Q: The target is the tRNA threonylcarbamoyladenosine biosynthesis protein TsaE from Bacteroidota, and the binder is an antibody Fv. How does the starting design sit on it?

Target sequence: MNITVNNLQELDTAARQILSNFPNDRIFLLYGDMGAGKTTLVNSFCRVLEVPDSTSSPTFSIVNEYSSPHGPIYHFDFYRLKHEEEALDMGYEDYFYTDAYCFVEWPEKISNLLPEKSRRITLTVVSPSSRTILVK

Starting design: VH: QVQLVQSGAEVKKPGSSVKVSCKASGGTSKDYIINWVRQAPGQGLEWMGGIMLVVGRPNYAQKFQGRVTITADKSTSTAYMELSSLRSEDTAVYYCARKDIIPRRGYKKKIVWGQGTTVTVSS VL: QSVLTQPPSASGTPGQRVTISCSGSSSNIGRLRVNWYQQLPGTAPKLLIYDNNKRPSGVPDRFSGSKSGTSASLAISGLQSEDEADYYCAARDRRRRATVFGGGIKLTVL

The two are predicted to dock like this:
């Protein structure tokens, strides 16, 4: 699946397409350089999943929990990890045994711990206002 | 500088519950885990479960699944462990231990233990 | 029946070097980092070694840790009477999604 987006509204449309095309997936791994729009795409997923705007602000925590009508949603940001074992210390694996959505930024920080059942999303910058979203 | 203070000793009857508290003070990180570890008289250390304080989502050792409830109060930096359906073999010292996941301000990762809470289960 | 295996006891004399072993598997020590705890009688455990071989502030350099394959070792050089304690190895276990401990080893200083 390959999507080109040129603005924030198109990003929300792309998030809806991804979720509808992969309705049985819960764990989404977001790859891309710093500034590629990974956190912005997670915010788009949260909007599509009906997370209230007041609770979707990014934080500096490793994991954030959001409330939705479909249950809790988890947003992981592993950018600050020094060792992948630290994800095990936080018990991150247990989140994958719920039916909750998990959006994982910087999954390469835990490359040896990634679950087999996951969807890979790669954001590539095309121009200042444009991105390509590749879903494998 | 990180300190953990646990609630006082308890004597309980079989079939009842116990709730032990663990208040964390000091440190600057919010990304830490409180682990619960017990030690029966003359026995080794046994991990019961843990909780990442900020999220409040626990994980449990399989042996205790269904009997243990681990919770956290982020506003007071306090974790709780509640063990239900107590039996005489649950007589132990219950420890909490804090592990910081990401070091801040250059301090090294440290694991700090509470003083322990003795729980005695007898008729 | 601890997940990590330690001998139940060891002994040494003052000034001696003692090595305390800990045996695990590929789901724990083989891939993940080992911590060591010292427990003096009637006290809480104290972190002695973290991340296989690192000492926290206040732990003398005569304590050292190492890891090879699925086994870890704690070495105590220049053994002193105050080193008489129980020693535990610990690691995360990926398959169990748990922290696992050794059964503990009682070190006696003769």
């Amino acid at each position: 699946m390959n999507i080109t987006v040129n603005n924030l509204q198109e990003l929300d449309t792309a998030a809806r397409q991804i979720l509808s095309n992969f309705p049985n997936d819960r764990i989404f791994l977001l790859y891309g350089d710093m500034g590629a729009g990974k956190t912005t795409l997670v915010n788009s997923f949260c909007r599509v999943l009906e997370v209230p705007d007041s609770t979707s602000s990014p934080t500096f925590s490793i994991v954030n929990e959001y409330s939705s009508p479909h249950g809790p949603i988890y947003h992981f940001d592993f950018y600050r990890l020094k060792h992948e074992e630290e994800a095990l210390d936080m018990g991150y694996e247990d989140y994958f045994y719920t039916d909750a959505y998990c959006f994982v930024e910087w999954p390469e920080k835990i490359s040896n711990l990634l679950p087999e059942k996951s969807r890979r999303i790669t954001l590539t910058v095309v121009s200042p206002s444009s991105r390509t979203i590749l879903v494998k | 500088q990180v300190q953990l203070v646990q609630s006082g000793a308890e004597v309980k009857k079989p079939g009842s519950s116990v709730k032990v508290s663990c208040k964390a003070s000091g440190g600057t990180s919010k990304d830490y885990i409180i682990n619960w570890v017990r030690q029966a008289p003359g026995q080794g250390l046994e991990w019961m479960g843990g909780i990442m304080l900020v999220v409040g989502r626990p994980n449990y050792a399989q042996k205790f699944q269904g009997r243990v409830t681990i919770t956290a109060d982020k506003s007071t930096s306090t974790a709780y462990m509640e063990l239900s359906s107590l039996r005489s073999e649950d007589t132990a010292v219950y420890y909490c231990a804090r592990k910081d996941i990401i070091p801040r301000r250059g301090y090294k990762k440290k694991i700090v233990w509470g003083q322990g809470t003795t729980v005695t289960v007898s008729s | 029946q601890s997940v990590l295996t330690q001998p139940p006891s060891a002994s040494g004399t003052p000034g001696q070097r003692v090595t305390i072993s800990c045996s695990g598997s590929s789901s724990n020590i083989g891939r993940l980092r080992v911590n060591w705890y010292q427990q003096l009688p009637g006290t809480a455990p104290k972190l002695l070694i973290y991340d296989n071989n690192k000492r926290p502030s206040g732990v003398p350099d005569r304590f050292s840790g190492s890891k090879s394959g699925t086994s870890a070792s704690l070495a105590i050089s220049g053994l002193q009477s105050e080193d008489e304690a129980d020693y535990y190895c610990a690691a995360r276990d990926r398959r169990r999604r748990a922290t696992v401990f050794g059964g503990g080893i009682k070190l006696t200083v003769l």

A: Every structure and outcome here is predicted, with no binding measured. HC and LC mark the antibody's heavy and light chain residues, numbered sequentially along each chain; unprefixed residues are the target's.

The heavy chain covers the target's loop residues S61, I62 and R80 and reaches helical E86, D89 and M90. The light chain lies along the same acidic, largely helical stretch, with LC R33 pairing with E85 and LC R97 with D94.

Q: HC D31, in CDR-H1, forms a salt bridge with R80 and hydrogen bonds to S61 and the I62 backbone. Is binding lost with HC D31N?

A: Yes, predicted binding declines. No reliable pose emerges, but asparagine is similar in shape and uncharged, so losing the attraction to R80 is the likely cause.

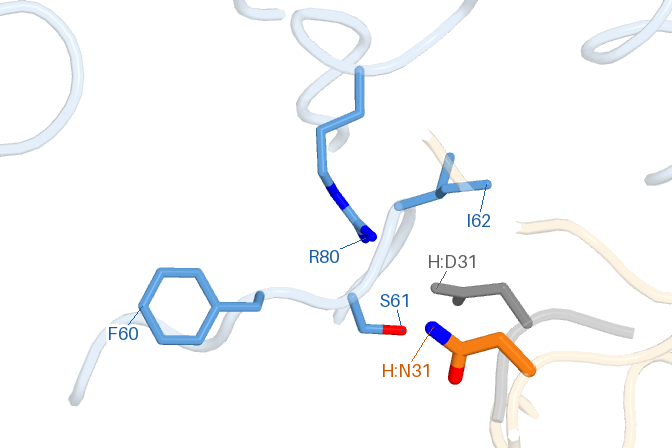
HC D31N overlaid on the earlier pose near F60, S61, I62 and R80, with the old side chain gray, the new one orange and target residues blue. These views use one predicted model apiece and draw its polar contacts as dashes; a bond that most other predictions lack is treated as absent in the text.

Q: HC K99, in CDR-H3, forms a salt bridge with D89. Does HC K99A leave affinity intact?

A: No, predicted affinity drops. The new contacts are uncertain, but a lone methyl group presumably leaves D89 without this charge partner.

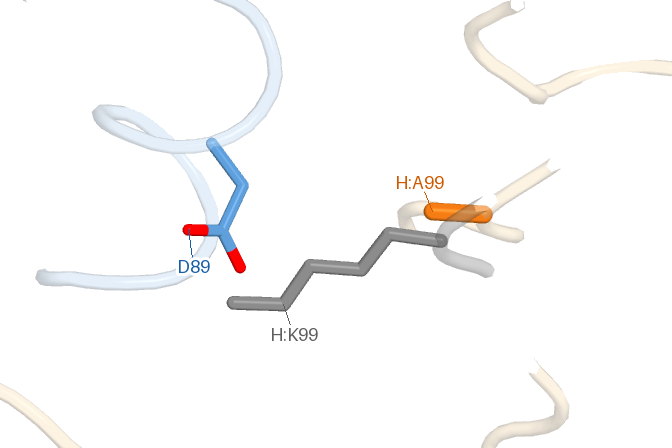
HC K99A beside target D89.

Q: HC D31 pairs with R80, while LC R97, in CDR-L3, pairs with D94 and touches E93 and Y97. What's the binding outcome of HC D31R + LC R97L?

A: A large predicted reduction, with no dependable pose. Arginine may repel R80, and leucine cannot form a salt bridge; either or both could be responsible.

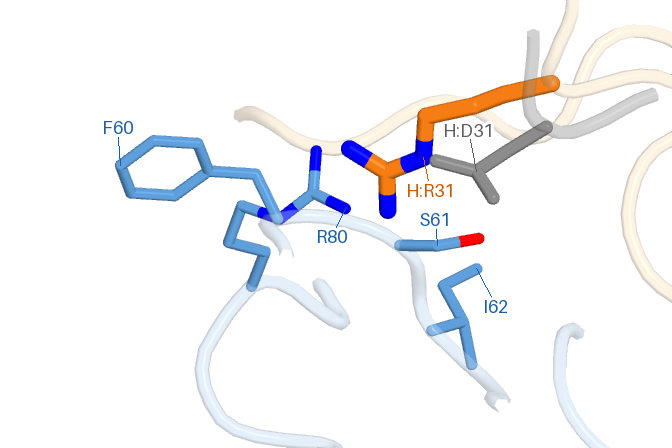
HC D31R overlaid on the earlier pose near target F60, S61, I62 and R80.

Q: HC I33, in CDR-H1, rests against D89 and M90. Explain whether HC I33V gains or loses affinity.

A: It gains predicted affinity and becomes the baseline. Valine keeps only the M90 contact. Elsewhere, HC R57 gains a hydrogen bond to the D94 backbone and LC R33 a salt bridge to E86, while HC I101 leaves I62 and LC R94 releases the N112 backbone. Trimming a methyl group may let the interface settle differently.

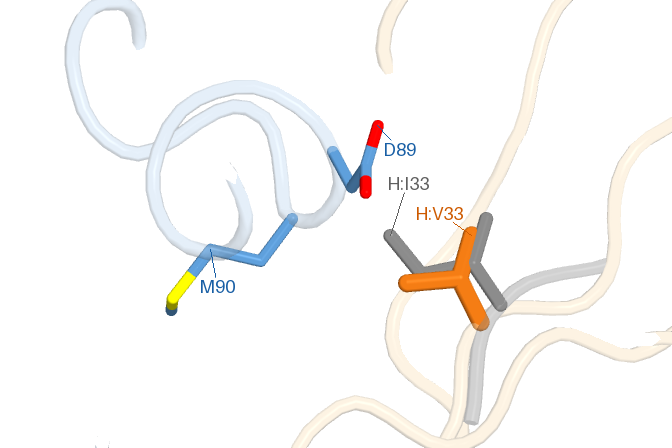
HC I33V beside target D89 and M90.

Q: HC V33 now touches M90. Is binding lost with HC V33H?

A: Yes, modelled binding declines sharply. The pose is unresolved, but a larger, polar ring probably fits poorly where even isoleucine does less well than valine.

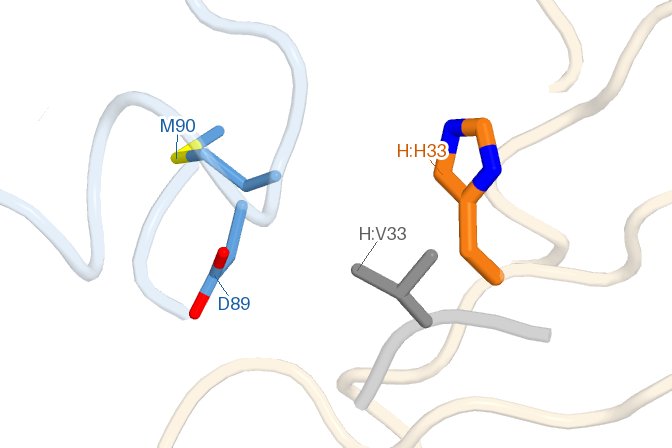
HC V33H beside target D89 and M90.

Q: HC D31 pairs with R80, and HC I101, in CDR-H3, lies against E86 and D89. Does HC D31N + HC I101F leave affinity intact?

A: No, predicted affinity drops steeply, and no trustworthy pose results. HC D31N alone costs less on the starting design, so crowding by phenylalanine may add to the loss, though that substitution is not isolated.

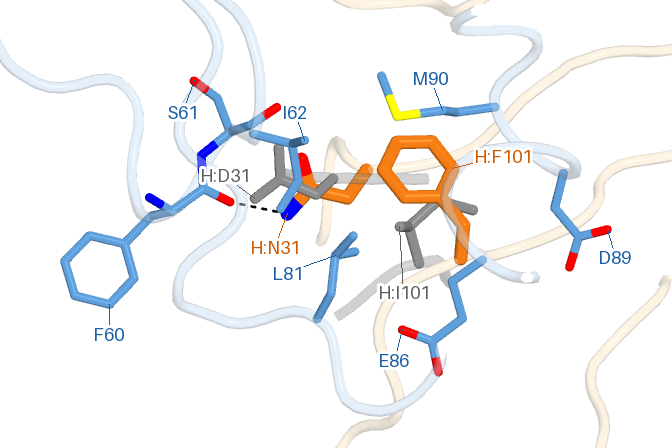
HC D31N + HC I101F among target F60, S61, I62, L81, E86, D89 and M90.

Q: HC R57, in CDR-H2, bonds to the D94 backbone and touches Y95 and T98, while HC D31 holds S61, I62 and R80. What's the binding outcome of HC D31Y + HC R57N?

A: A large reduction in computed binding, with the placement uncertain. Tyrosine trades charge for bulk and asparagine lacks arginine's reach, so both patches could suffer.

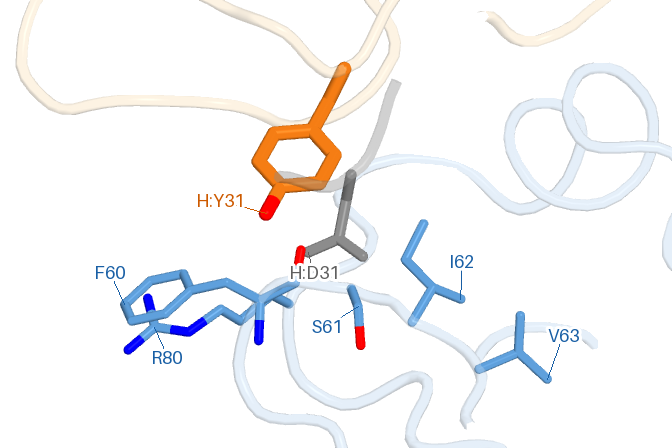
HC D31Y near target F60, S61, I62, V63 and R80.

Q: HC M52, in CDR-H2, touches M90. LC R92, in CDR-L3, bonds to the L88 backbone and touches D89. Explain whether HC M52L + LC R92K gains or loses affinity against the baseline.

A: It gains predicted affinity, and both substitutions carry forward. Leucine keeps the M90 contact, although HC V33 loses it, and lysine lies against L88 and D89. A less flexible hydrophobic side chain may suit M90, and lysine retains a positive charge near D89, but neither can be credited alone.

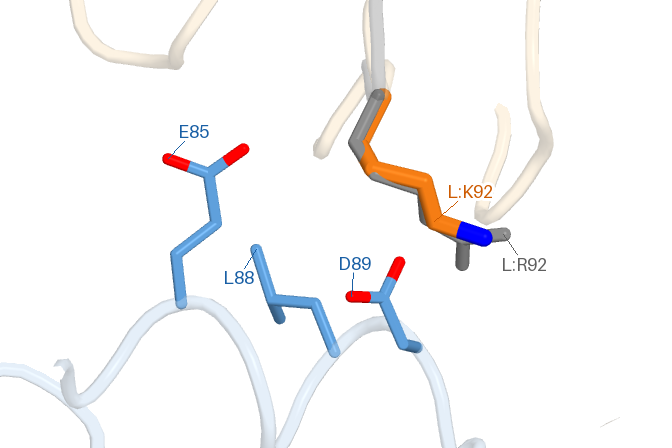
LC R92K beside target E85, L88 and D89.

Q: HC R104, in CDR-H3, has no lasting contact with the target. Is binding lost with HC R104E?

A: No, a gain is predicted, making this the baseline. Glutamate makes no lasting contact either, though HC I101 regains I62. The contacts don't readily explain the result; an indirect effect on the loop is possible.

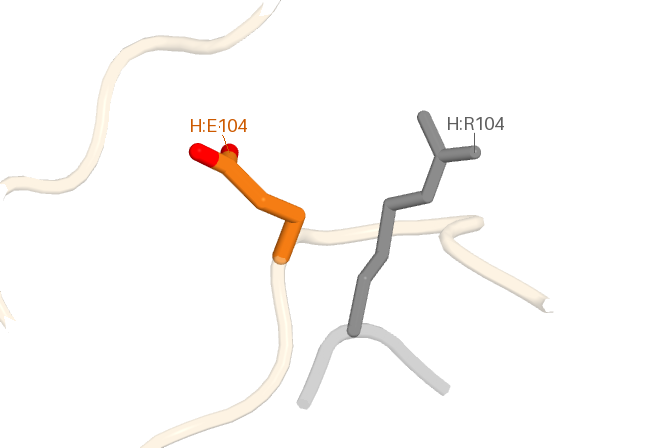
HC R104E, with no target residue close enough to draw.

Q: LC L32, in CDR-L1, rests on E85 and L88, and HC D31 still pairs with R80. Does HC D31N + LC L32Y leave affinity intact?

A: No, modelled affinity drops. Asparagine bonds to the F60 and I62 backbones but lacks the salt bridge, while tyrosine keeps leucine's partners. HC I102 loses L81, and LC R94 picks up L113. The missing charge is again a plausible cause, though tyrosine's share is unknown.

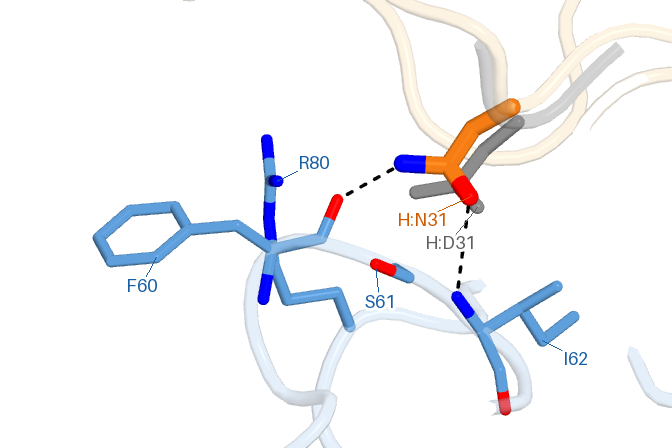
HC D31N near target F60, S61, I62 and R80.

Q: HC I101 now nestles among I62, E86, D89 and M90. What's the binding outcome of HC I101T?

A: A large predicted reduction. The antibody shifts, threonine finds no stable contact, HC D31 loses its salt bridge to R80, and HC I102 leaves L81. A smaller, polar side chain probably cannot anchor the loop against nonpolar I62 and M90.

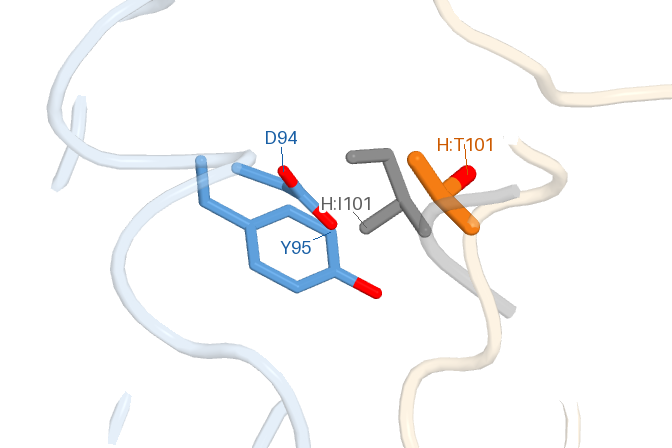
HC I101T, with the earlier binder overlaid on the new pose near target D94 and Y95.

Q: HC I102, in CDR-H3, touches I62, R80 and L81. LC R33, in CDR-L1, touches H83 and pairs with E85 and E86. Explain whether HC I102R + LC R33F gains or loses affinity.

A: It loses affinity heavily in the prediction. The new arginine bonds to the F60 backbone but brings positive charge beside R80. Phenylalanine still touches H83 and E85, without the salt bridges. HC D31 also loses its R80 pairing, HC V55 its E65 contact and LC K92 its L88 contact. Poorer charge matching at either site could account for this.

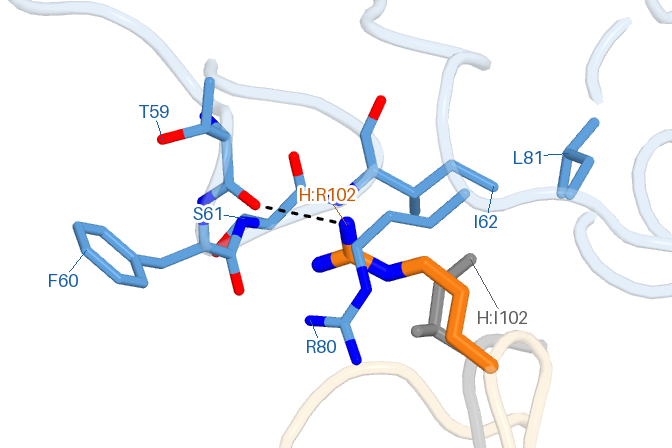
HC I102R among target T59, F60, S61, I62, R80 and L81.

Q: With HC I102 lying against I62, R80 and L81 in the baseline, is binding lost with HC I102D?

A: Yes, predicted binding declines greatly. Aspartate touches only R80, without forming a salt bridge, and HC D31 loses its own. Despite the nearby positive charge, this position seems to need hydrophobic packing.

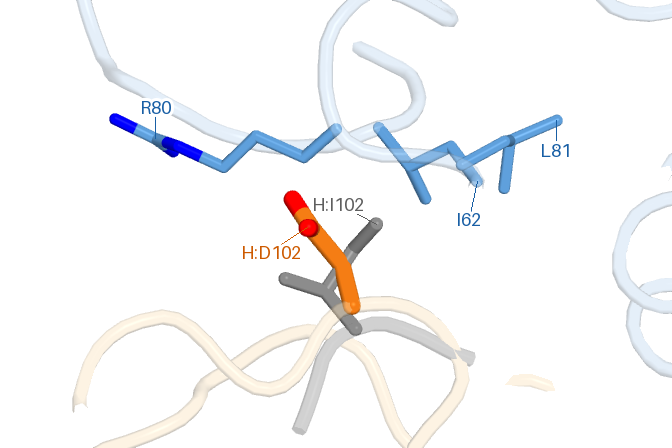
HC I102D beside target I62, R80 and L81.

Q: HC D100, in CDR-H3, only grazes E86, while LC R33 pairs with E85 and E86. Does HC D100T + LC R33D leave affinity intact?

A: No, computed affinity drops sharply. Threonine has no consistent partner. Aspartate keeps the hydrogen bond from its backbone to E85 but sets acid against acid. HC K110 gains a salt bridge to E86 and HC P103 meets K82, while HC I102 loses L81. Repulsion replacing attraction is a likely factor, though the substitutions aren't separated.

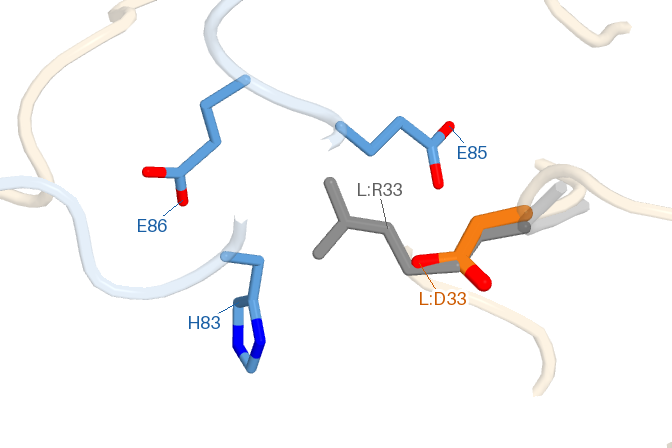
LC R33D beside target H83, E85 and E86.

Q: HC D31 touches S61, bonds to the I62 backbone and pairs with R80. What's the binding outcome of HC D31T?

A: A predicted reduction. Threonine touches S61 and I62 and bonds to the F60 backbone, and LC R94 reaches L113. Apparently these don't make up for the R80 salt bridge.

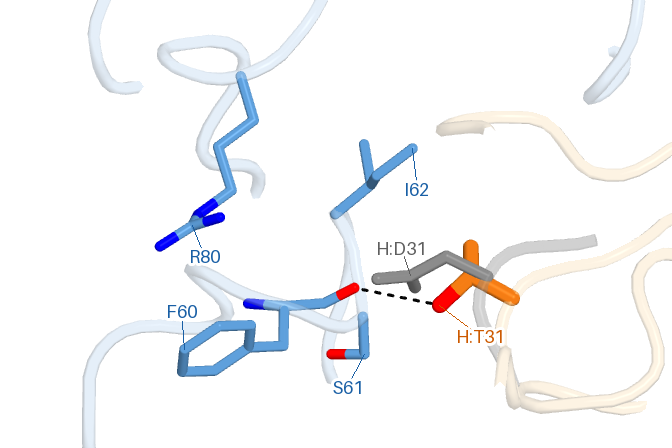
HC D31T near target F60, S61, I62 and R80.

Q: HC I101 contacts I62, E86, D89 and M90. Explain whether HC I101N gains or loses affinity against the baseline.

A: It loses a great deal of predicted affinity. Its pose is too uncertain to read, but as with threonine, a polar group probably cannot replace isoleucine's hydrophobic packing.

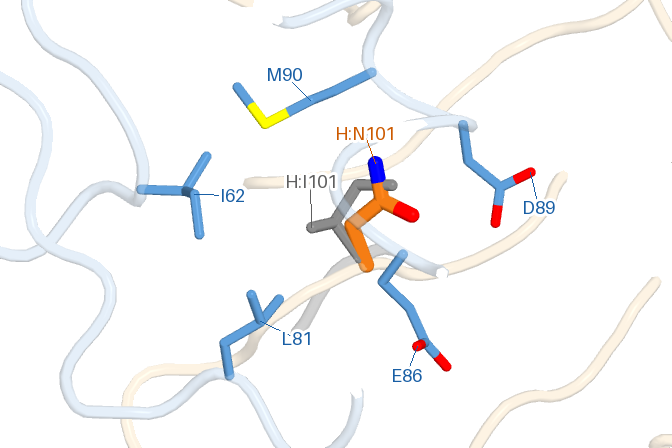
HC I101N overlaid on the earlier pose near target I62, L81, E86, D89 and M90.

Q: The baseline's HC D31 engages S61, I62 and R80. Is binding lost with HC D31I?

A: Yes, modelled binding declines. Isoleucine touches only S61, while HC I101 loses I62 and LC K92 loses L88. The likely reason is that a hydrocarbon side chain supplies neither the charge nor the hydrogen bond.

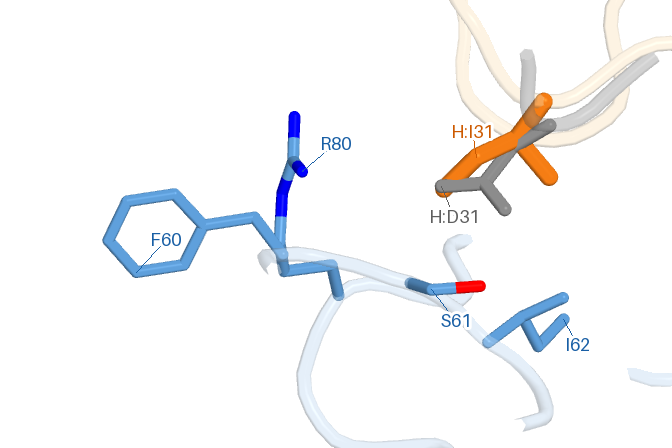
HC D31I near target F60, S61, I62 and R80.

Q: Which design comes out best overall?

A: The one carrying HC I33V + HC M52L + HC R104E + LC R92K. It is predicted to bind far better than the starting design, and its interface is modelled with confidence.

Final design: VH: QVQLVQSGAEVKKPGSSVKVSCKASGGTSKDYVINWVRQAPGQGLEWMGGILLVVGRPNYAQKFQGRVTITADKSTSTAYMELSSLRSEDTAVYYCARKDIIPERGYKKKIVWGQGTTVTVSS VL: QSVLTQPPSASGTPGQRVTISCSGSSSNIGRLRVNWYQQLPGTAPKLLIYDNNKRPSGVPDRFSGSKSGTSASLAISGLQSEDEADYYCAAKDRRRRATVFGGGIKLTVL

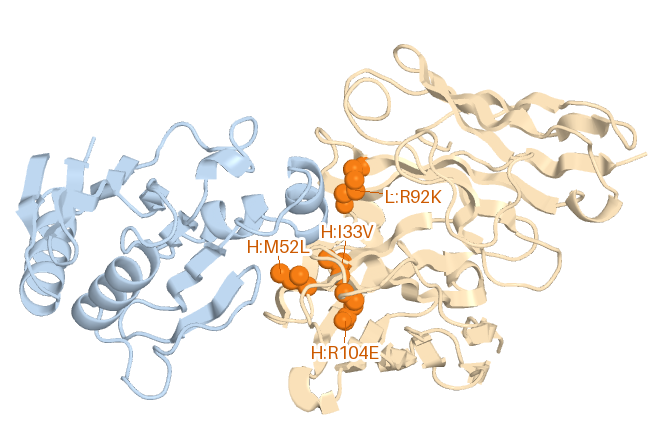
The whole final complex, with the target pale blue, the binder pale orange and side chains that differ from the start as orange spheres.

Q: What does this target want from a binder?

A: The predictions favor a hydrophobic center flanked by matched charges. HC I101 and HC I102 cover I62, L81 and M90, and isoleucine beats each replacement tried alone at those positions. HC L52 adds packing against M90, and HC V55 against V63 and Y95. At HC position 33, compact valine does better than isoleucine and much better than histidine.

Around that center, they favor aspartate at HC position 31, pairing with R80, and positive side chains facing the acidic helices: HC K99 and LC K92 at D89, LC R33 at E85 and E86, and LC R94 and LC R97 at E93. HC R57 holds the D94 backbone. Among these, only HC D31 and HC K99 are supported by single substitutions. Glutamate is also preferred to arginine at HC position 104, for unclear reasons.

The predictions argue against removing the charge of HC D31 or HC K99, putting polar residues into the hydrophobic center and, less certainly, adding bulky rings there or placing like charges beside R80 or E85. At the interface itself, they favor small adjustments of shape that preserve each side chain's chemistry.